# Interface mutations in a nanobody designed against a PucR helix-turn-helix protein

The target was a PucR C-terminal helix-turn-helix domain-containing protein from Actinomycetes.

Target sequence: MSGIARSLARGPELLATLERYYAHDMHRRNTAAALNIHPRTLDYRLQRVRQLTDVDPGSARGVRILSAVVARASSGAWTT

Starting nanobody, numbered sequentially along the chain: EVQLVESGGGLVQAGGSLRLSCVASGITDISYTMAWYRQPPGNERDWVATIIGSDTYYADSVKGRFTVSRDNAKNTLYLQMNSLEPEDTATYYCWDLRTAIWGQGTLVTVSS

Structure prediction before any mutation:
Amino acid sequence: MSGIARSLARGPELLATLERYYAHDMHRRNTAAALNIHPRTLDYRLQRVRQLTDVDPGSARGVRILSAVVARASSGAWTT
Amino acid sequence: EVQLVESGGGLVQAGGSLRLSCVASGITDISYTMAWYRQPPGNERDWVATIIGSDTYYADSVKGRFTVSRDNAKNTLYLQMNSLEPEDTATYYCWDLRTAIWGQGTLVTVSS
């Protein structure tokens, strides 16, 4: 977990990309629209995630691992 | 409306220092994860530094010269830039994970 988080810290826009990807059920066009980017840019960012982490964001195992990382990177949202 | 406003840029001689600020408004707290990027003239936007909670991360090119920090009470992210080089000339952008928005940018010009 810390190693994957450290890798994604070098491209923090990828964390936002993953958050929207999973929030939109991994739908390519809906995710790209939510991020206000072209679908090809989304493809590039997802490939960068795989390159930096050795985890495929589209796989079942990738969903489990990467969604947990994204949740942790976002968990500083104000609670009090 | 969420806004990020960068400031503190300007013209500085090589070897000098600047502190950039990024003030977040329209939200109650700054995001747990925030970052600085920069875009040199005519080039792509490059990652500079990330802060996640209390952990900080830096691009190799700014190693030991730049320090990212924040003041949650003021909803402000800082970038302390020391030992500036002409290659650091760029528009510097603040970025927020929760909203995925960018600030407007602040120009830093380092002359020799």

All structures and binding outcomes were computed, and none was measured.

## CDR1 and CDR2 against the target backbone

The first variant carried T33->V in CDR1, and predicted binding dropped. Binder T33 had hydrogen-bonded to the backbone of target A73, whereas valine, similar in size but without a hydroxyl, only grazed target P12, L15 and A73. Binder Y37, W95 and L97 also lost contacts, suggesting that the bond helped seat the wider interface.

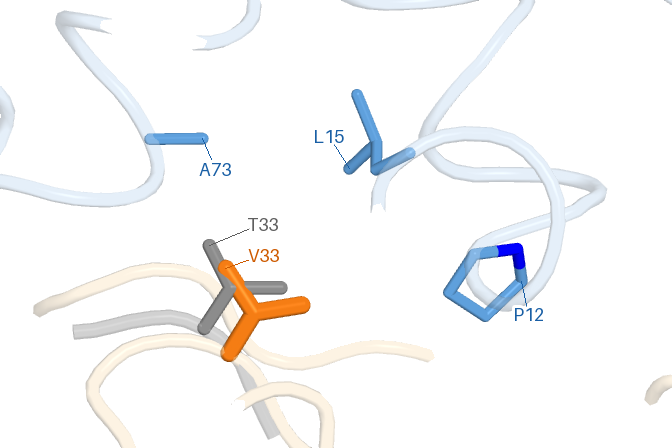
T33->V beside target P12, L15 and A73, with the old side chain gray, the new one orange and target residues blue. In every panel, a dashed line is a polar contact in that particular model; the text counts only contacts that most of the models share.

Compared with the incumbent (the best design so far, here the start), the binder carrying T33->V, T50->Y and Y57->F showed a large loss of predicted affinity. It could not be placed reliably on the target. Both threonines had bonded to target backbone, T33 at A73 and T50 at A9, so replacing them together may have removed essential anchors.

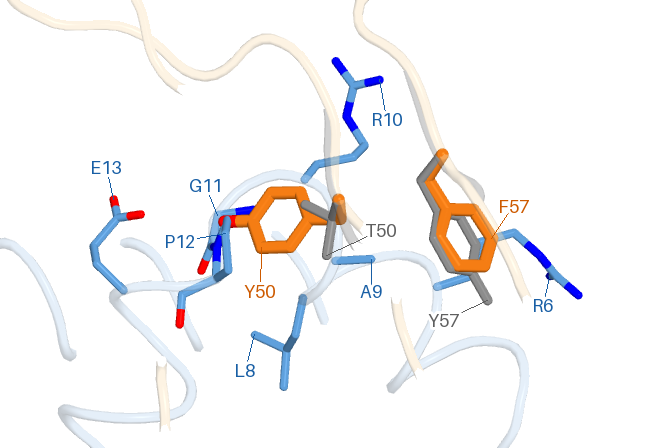
T50->Y and Y57->F overlaid on the earlier pose, near target R6, A9, R10 and P12.

## CDR3 position 97 and CDR1 position 32

With L97->F introduced, binding was predicted to stay about the same. Leucine had lain against target L15, A16 and A73. Phenylalanine kept L15 and A16 but exchanged A73 for E19 and S74, apparently an even trade, and was not retained.

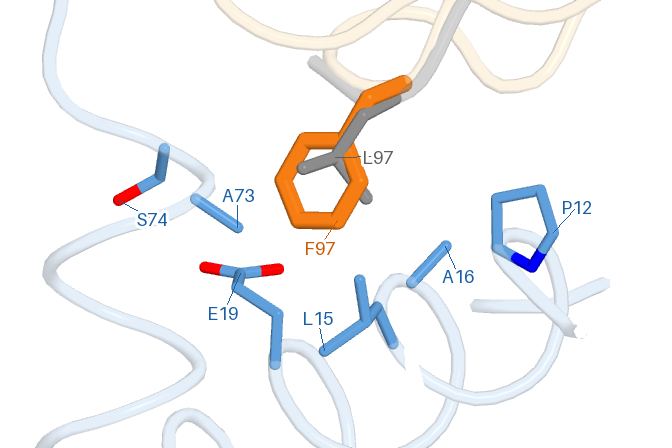
L97->F among target L15, A16, E19, A73 and S74.

Taken together, Y32->N, L97->F and T99->S appeared binding-neutral in the model and were set aside. Binder N32 replaced the tyrosine's packing against target A73 and G76 with a hydrogen bond to the target R72 backbone. F97 behaved as before, S99 lost a marginal contact with target R20, and binder Y37 lost its bond to the target E13 backbone.

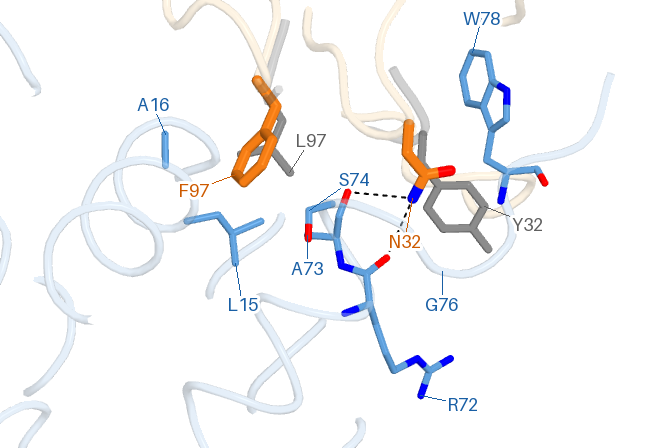
L97->F and Y32->N with target L15, A16, R72, A73 and G76.

## CDR2 and the target's N-terminal helix

Applied to the incumbent, Y57->V favored predicted binding and was carried forward. Tyrosine had rested on target R6 and A9, while valine sat against A9 and R10, and binder D55 gained contact with target M1. The smaller side chain may have let CDR2 settle better on this helix. The gain came although binder K63 approached the like-charged target R10 and binder Y37 lost its bond to the target E13 backbone.

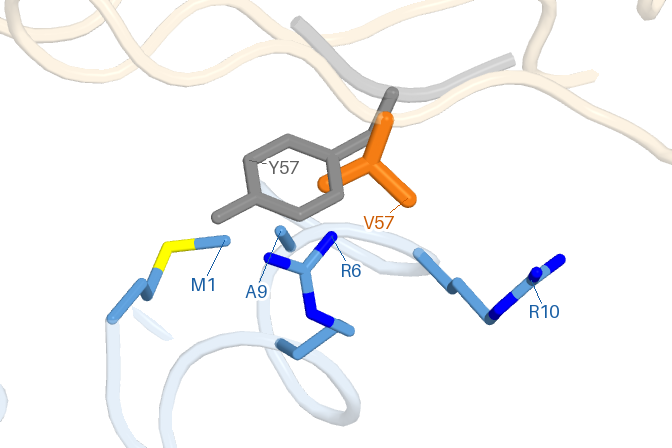
Y57->V with target M1, R6, A9 and R10.

T50->L was tried next, and binding fell sharply, per the model. Binder T50 had bonded to the target A9 backbone while packing against A9 and P12. No dependable complex emerged, but leucine is larger and lacks a hydroxyl, so crowding and loss of the bond were both plausible causes.

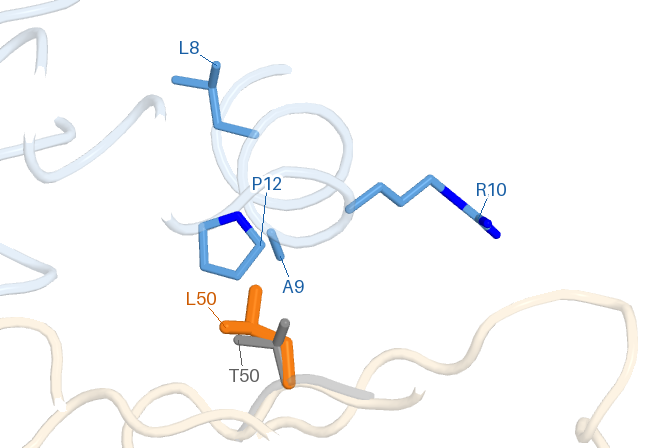
T50->L overlaid on the earlier pose, near target L8, A9, R10 and P12.

## CDR1 and CDR3 around target A73

Relative to the incumbent, the binder carrying Y32->Q, V57->L and L97->G showed a large loss of computed affinity. Its position on the target was uncertain. Glycine removed the side chain that had covered target L15, A16 and A73, a likely cost that could not be separated from the other mutations.

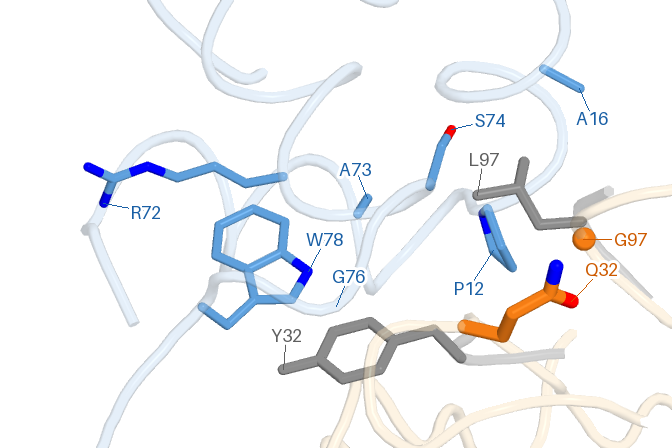
Y32->Q and L97->G overlaid on the earlier pose, near target A16, R72, A73 and G76.

When Y32->N, L97->I and T99->S were introduced, modelled binding hardly changed, and the incumbent stood. Binder N32 bonded to the backbones of target R72 and S75, and binder R98 gained contact with target S74. Isoleucine kept leucine's partners, as suits a similar aliphatic side chain, while position 99 made no lasting contact in either form.

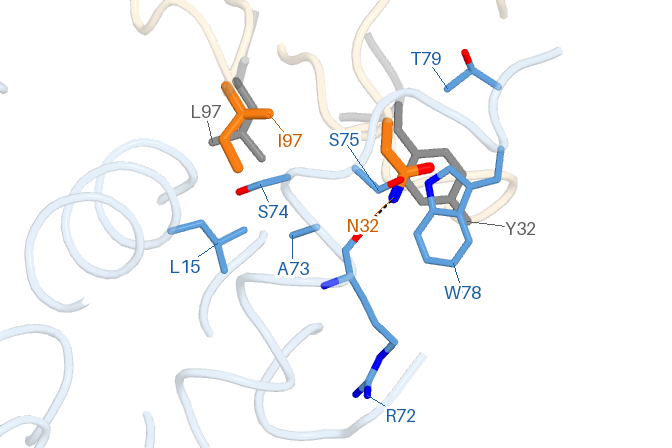
Y32->N and L97->I with target L15, R72, A73, S74 and S75.

Taken on its own, now alongside V57, L97->F again appeared neutral for predicted binding and was not kept. The ring added target E19 and S74 to leucine's contacts, while binder I52 lost target M1. Touching more residues here brought no net benefit.

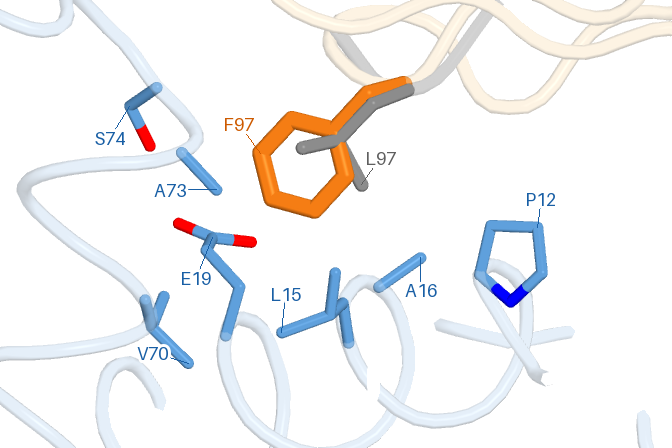
L97->F with target L15, A16, E19, V70, A73 and S74.

Applied to the incumbent, I30->Y in CDR1 was computed to be binding-neutral, so I30 remained. Isoleucine had made no stable contact, whereas tyrosine reached target W78. Binder Y32 meanwhile traded contact with target G76 for a backbone bond to S75. Target W78 lies in a terminal loop, whose likely mobility may limit the value of packing there.

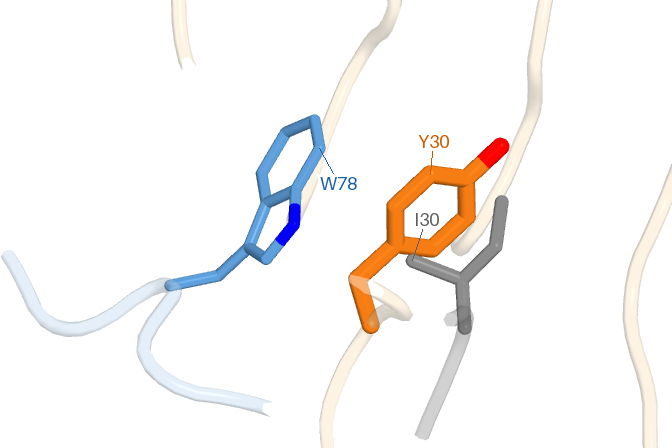
I30->Y beside target W78.

## Both flanks: target R10 and the C-terminal segment

T33->N, Y58->K and A59->P were tried together, and predicted binding dropped steeply. Binder N33 preserved the bond to target A73, though binder Y32 lost its packing there. In CDR2, the backbone bond from position 58 to target R10 disappeared, as did the salt bridge from binder D60 to that arginine. An added positive charge and a rigid proline may have disturbed this site, but neither was tested alone.

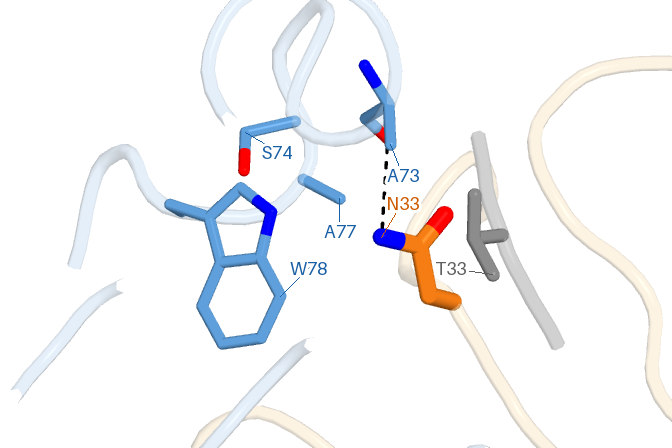
T33->N with target A73, S74, A77 and W78.

Against the incumbent, the binder carrying Y32->H, T56->N and L97->W showed much lower predicted affinity. Binder Y32 and L97 had both contacted target A73, while T56 had only brushed target R6. Tryptophan may have exceeded the space that accepted phenylalanine, but without a reliable pose the cause remained open.

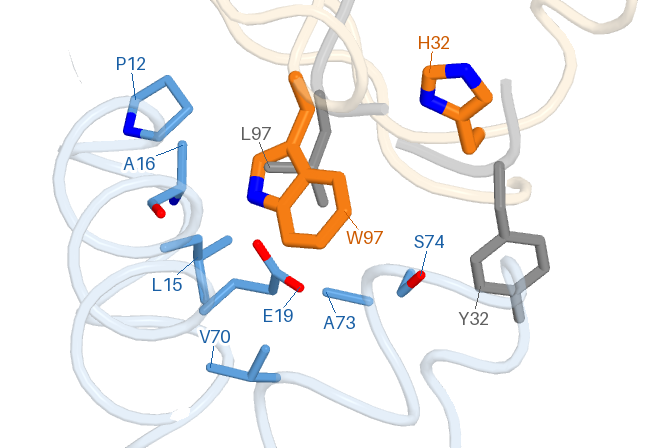
L97->W and Y32->H with target P12, L15, A16, E19 and A73.

With Y32->N, V57->Y and L97->F introduced, binding was predicted to weaken. N32 and F97 made much the same contacts as in earlier neutral variants. The restored tyrosine shifted from target R10 back to R6, and binder I52 and D55 both lost target M1. Given the earlier gain from valine alone, the reversion was the likeliest cause.

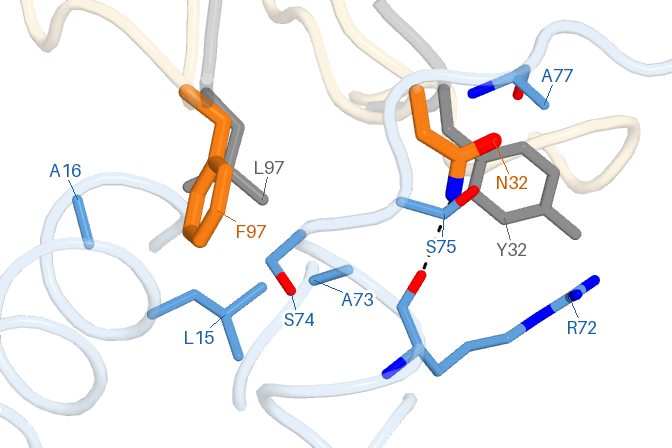
Y32->N and L97->F with target L15, A16, R72, A73 and S75.

## The CDR loops and target R20

Taken as a set, D29->S, Y32->N and A100->L appeared to favor binding in the model, and this variant became the incumbent. In CDR3, A100 had made no stable contact, whereas leucine lay against target R20 and L35. Binder S29 only skimmed target A77 and W78, N32 bonded to the target R72 backbone, and L97 moved from target A73 to S74. The added nonpolar packing at position 100 was a plausible source of the gain, although no variant isolated it.

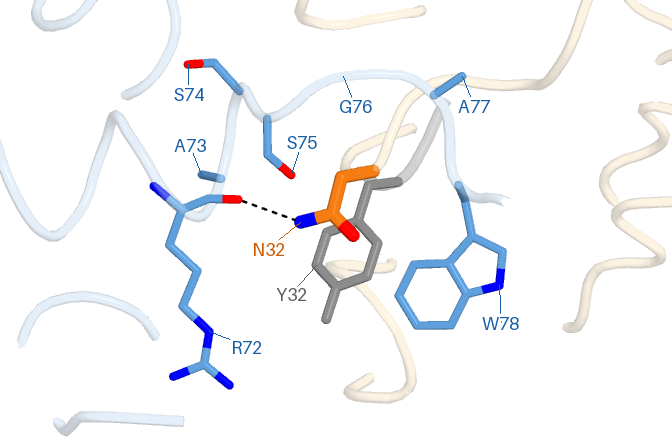
Y32->N with target R72, A73, S74, S75 and G76.

Applied to this incumbent, T33->Y, V57->Q and R98->K strongly disfavored predicted binding. No trustworthy arrangement was found. The replaced residues had supplied a bond to target A73, packing against target A9 and R10, and a backbone bond to target R20, respectively. A bulky ring at position 33 was one possible obstacle.

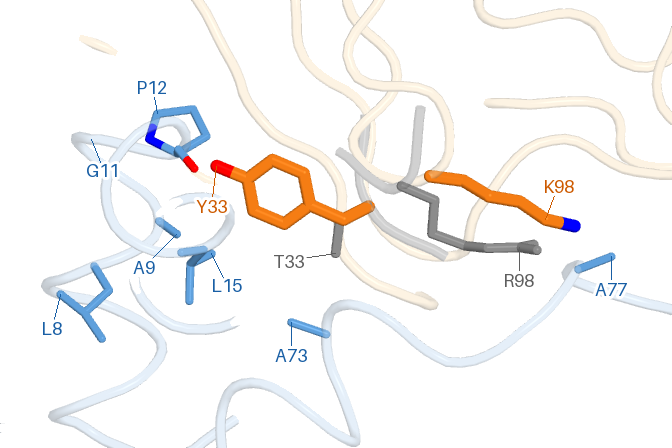
R98->K and T33->Y overlaid on the earlier pose, near target A9, P12, L15 and A73.

The next variant combined S29->N, T50->S and L100->E, and modelled binding fell markedly. Binder N29 stayed peripheral and S50 kept threonine's contacts with target A9. E100 formed a salt bridge with target R20 and touched A16, but left L35 and approached the negatively charged E19. Binder R98 also lost its bond to target R20. Repulsion and lost nonpolar packing may have outweighed the salt bridge, though the other mutations could have contributed.

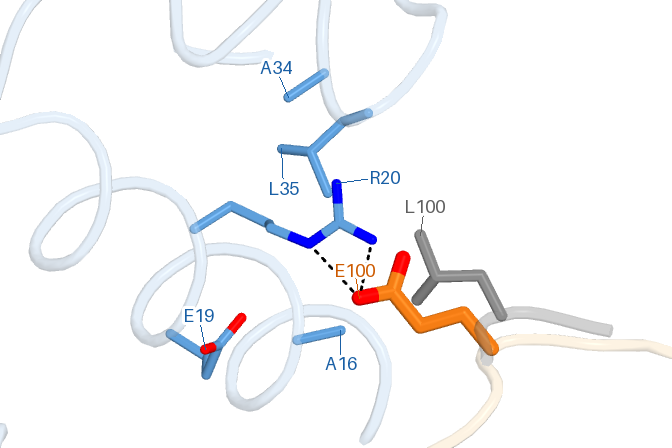
L100->E with target A16, E19, R20, A34 and L35.

Compared with the incumbent, the binder carrying T50->M, G53->W and R98->H showed a large loss of expected affinity. The model gave no clear binding mode. Binder G53 had lacked a stable contact, and R98 had bonded to target R20 through its backbone. The result matched the other variants with a large residue at position 50, without proving methionine responsible.

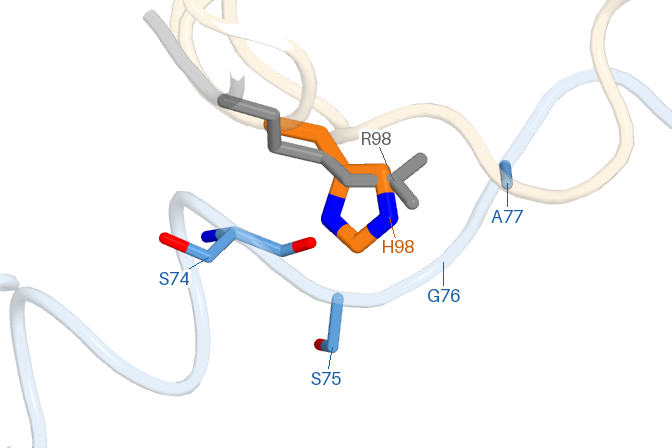
R98->H with target S74, S75, G76 and A77.

## Packing on and around target P12

When W95->K was introduced in CDR3, binding was predicted to weaken greatly. Tryptophan had covered target P12, E13 and A16, whereas lysine found no steady partner, even in the acidic E13. Binder A35 and Y37 also lost target P12, and binder L97 lost target L15, suggesting that the indole ring organized a shared hydrophobic core.

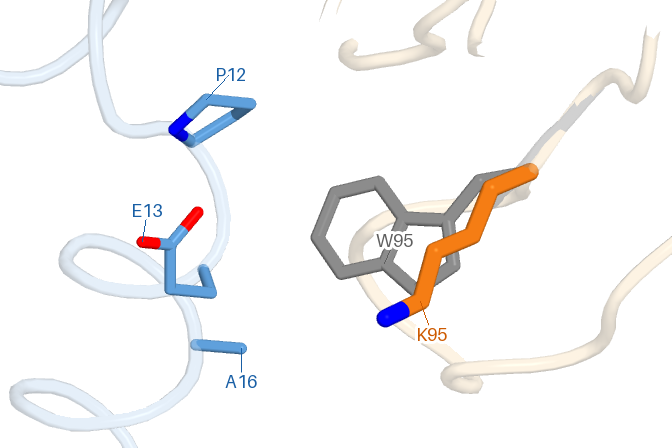
W95->K with target P12, E13 and A16.

Taken together, S54->D, V57->Y and L97->F appeared to disfavor computed binding. Binder D54, like the serine, made no persistent contact, and F97 made its usual ones. Y57 again lay on target R6 and A9. Binder D55 gained a salt bridge to target R72, but binder I52 and T50 lost packing on target M1 and A9, respectively, and binder Y37 lost its bond to target E13. The tyrosine was again the most probable cause.

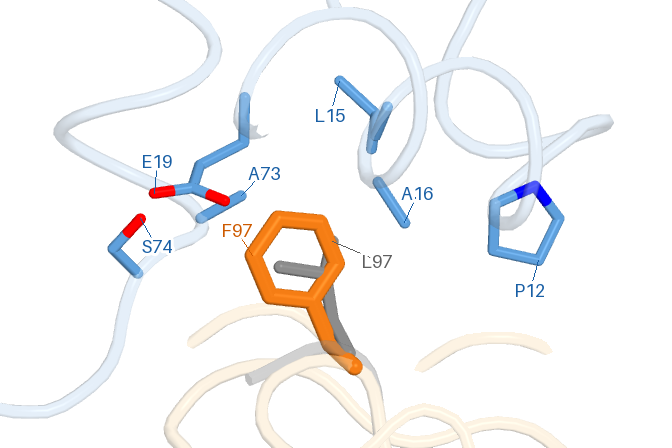
L97->F with target P12, L15, A16, E19, A73 and S74.

## The complete interface

The best design carried D29->S, Y32->N, Y57->V and A100->L, and was predicted to bind far better than the start, with a confidently modelled interface.

Final sequence: EVQLVESGGGLVQAGGSLRLSCVASGITSISNTMAWYRQPPGNERDWVATIIGSDTVYADSVKGRFTVSRDNAKNTLYLQMNSLEPEDTATYYCWDLRTLIWGQGTLVTVSS

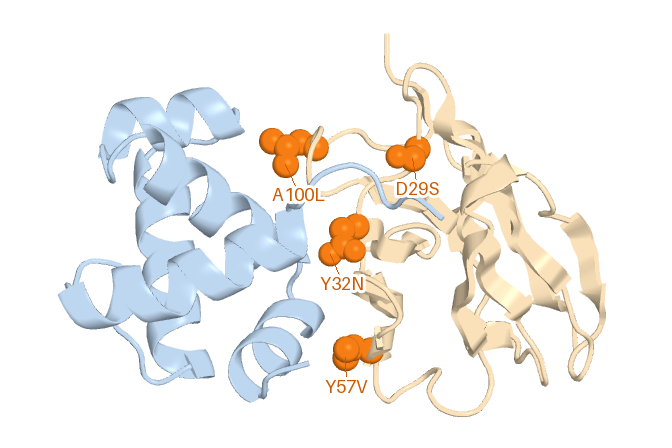
The final complex, with the target pale blue, the binder pale orange and side chains that differ from the start as orange spheres.

The predictions favored a hydrophobic center, with binder W95, A35, Y37 and W47 gathered around target P12. Beside it, they favored small hydrogen-bonding residues, T33 and T50, against the target backbone at A73 and A9. Binder position 97 accepted leucine, isoleucine or phenylalanine over target L15 and A16, and position 32 accepted tyrosine or asparagine.

At the edges, the predictions preferred compact valine to tyrosine at binder position 57, with target R10 also held by the binder's Y58 backbone and D60 carboxylate. Nonpolar leucine at position 100 seemed to suit target R20 and L35, though that evidence came only from combined mutations.

The predictions argued most directly against lysine in place of binder W95, valine in place of T33 and a bulky residue in place of T50. Less certainly, they disfavored glycine or tryptophan at position 97, lysine and proline at positions 58 and 59, and an acidic residue at position 100, close to target E19.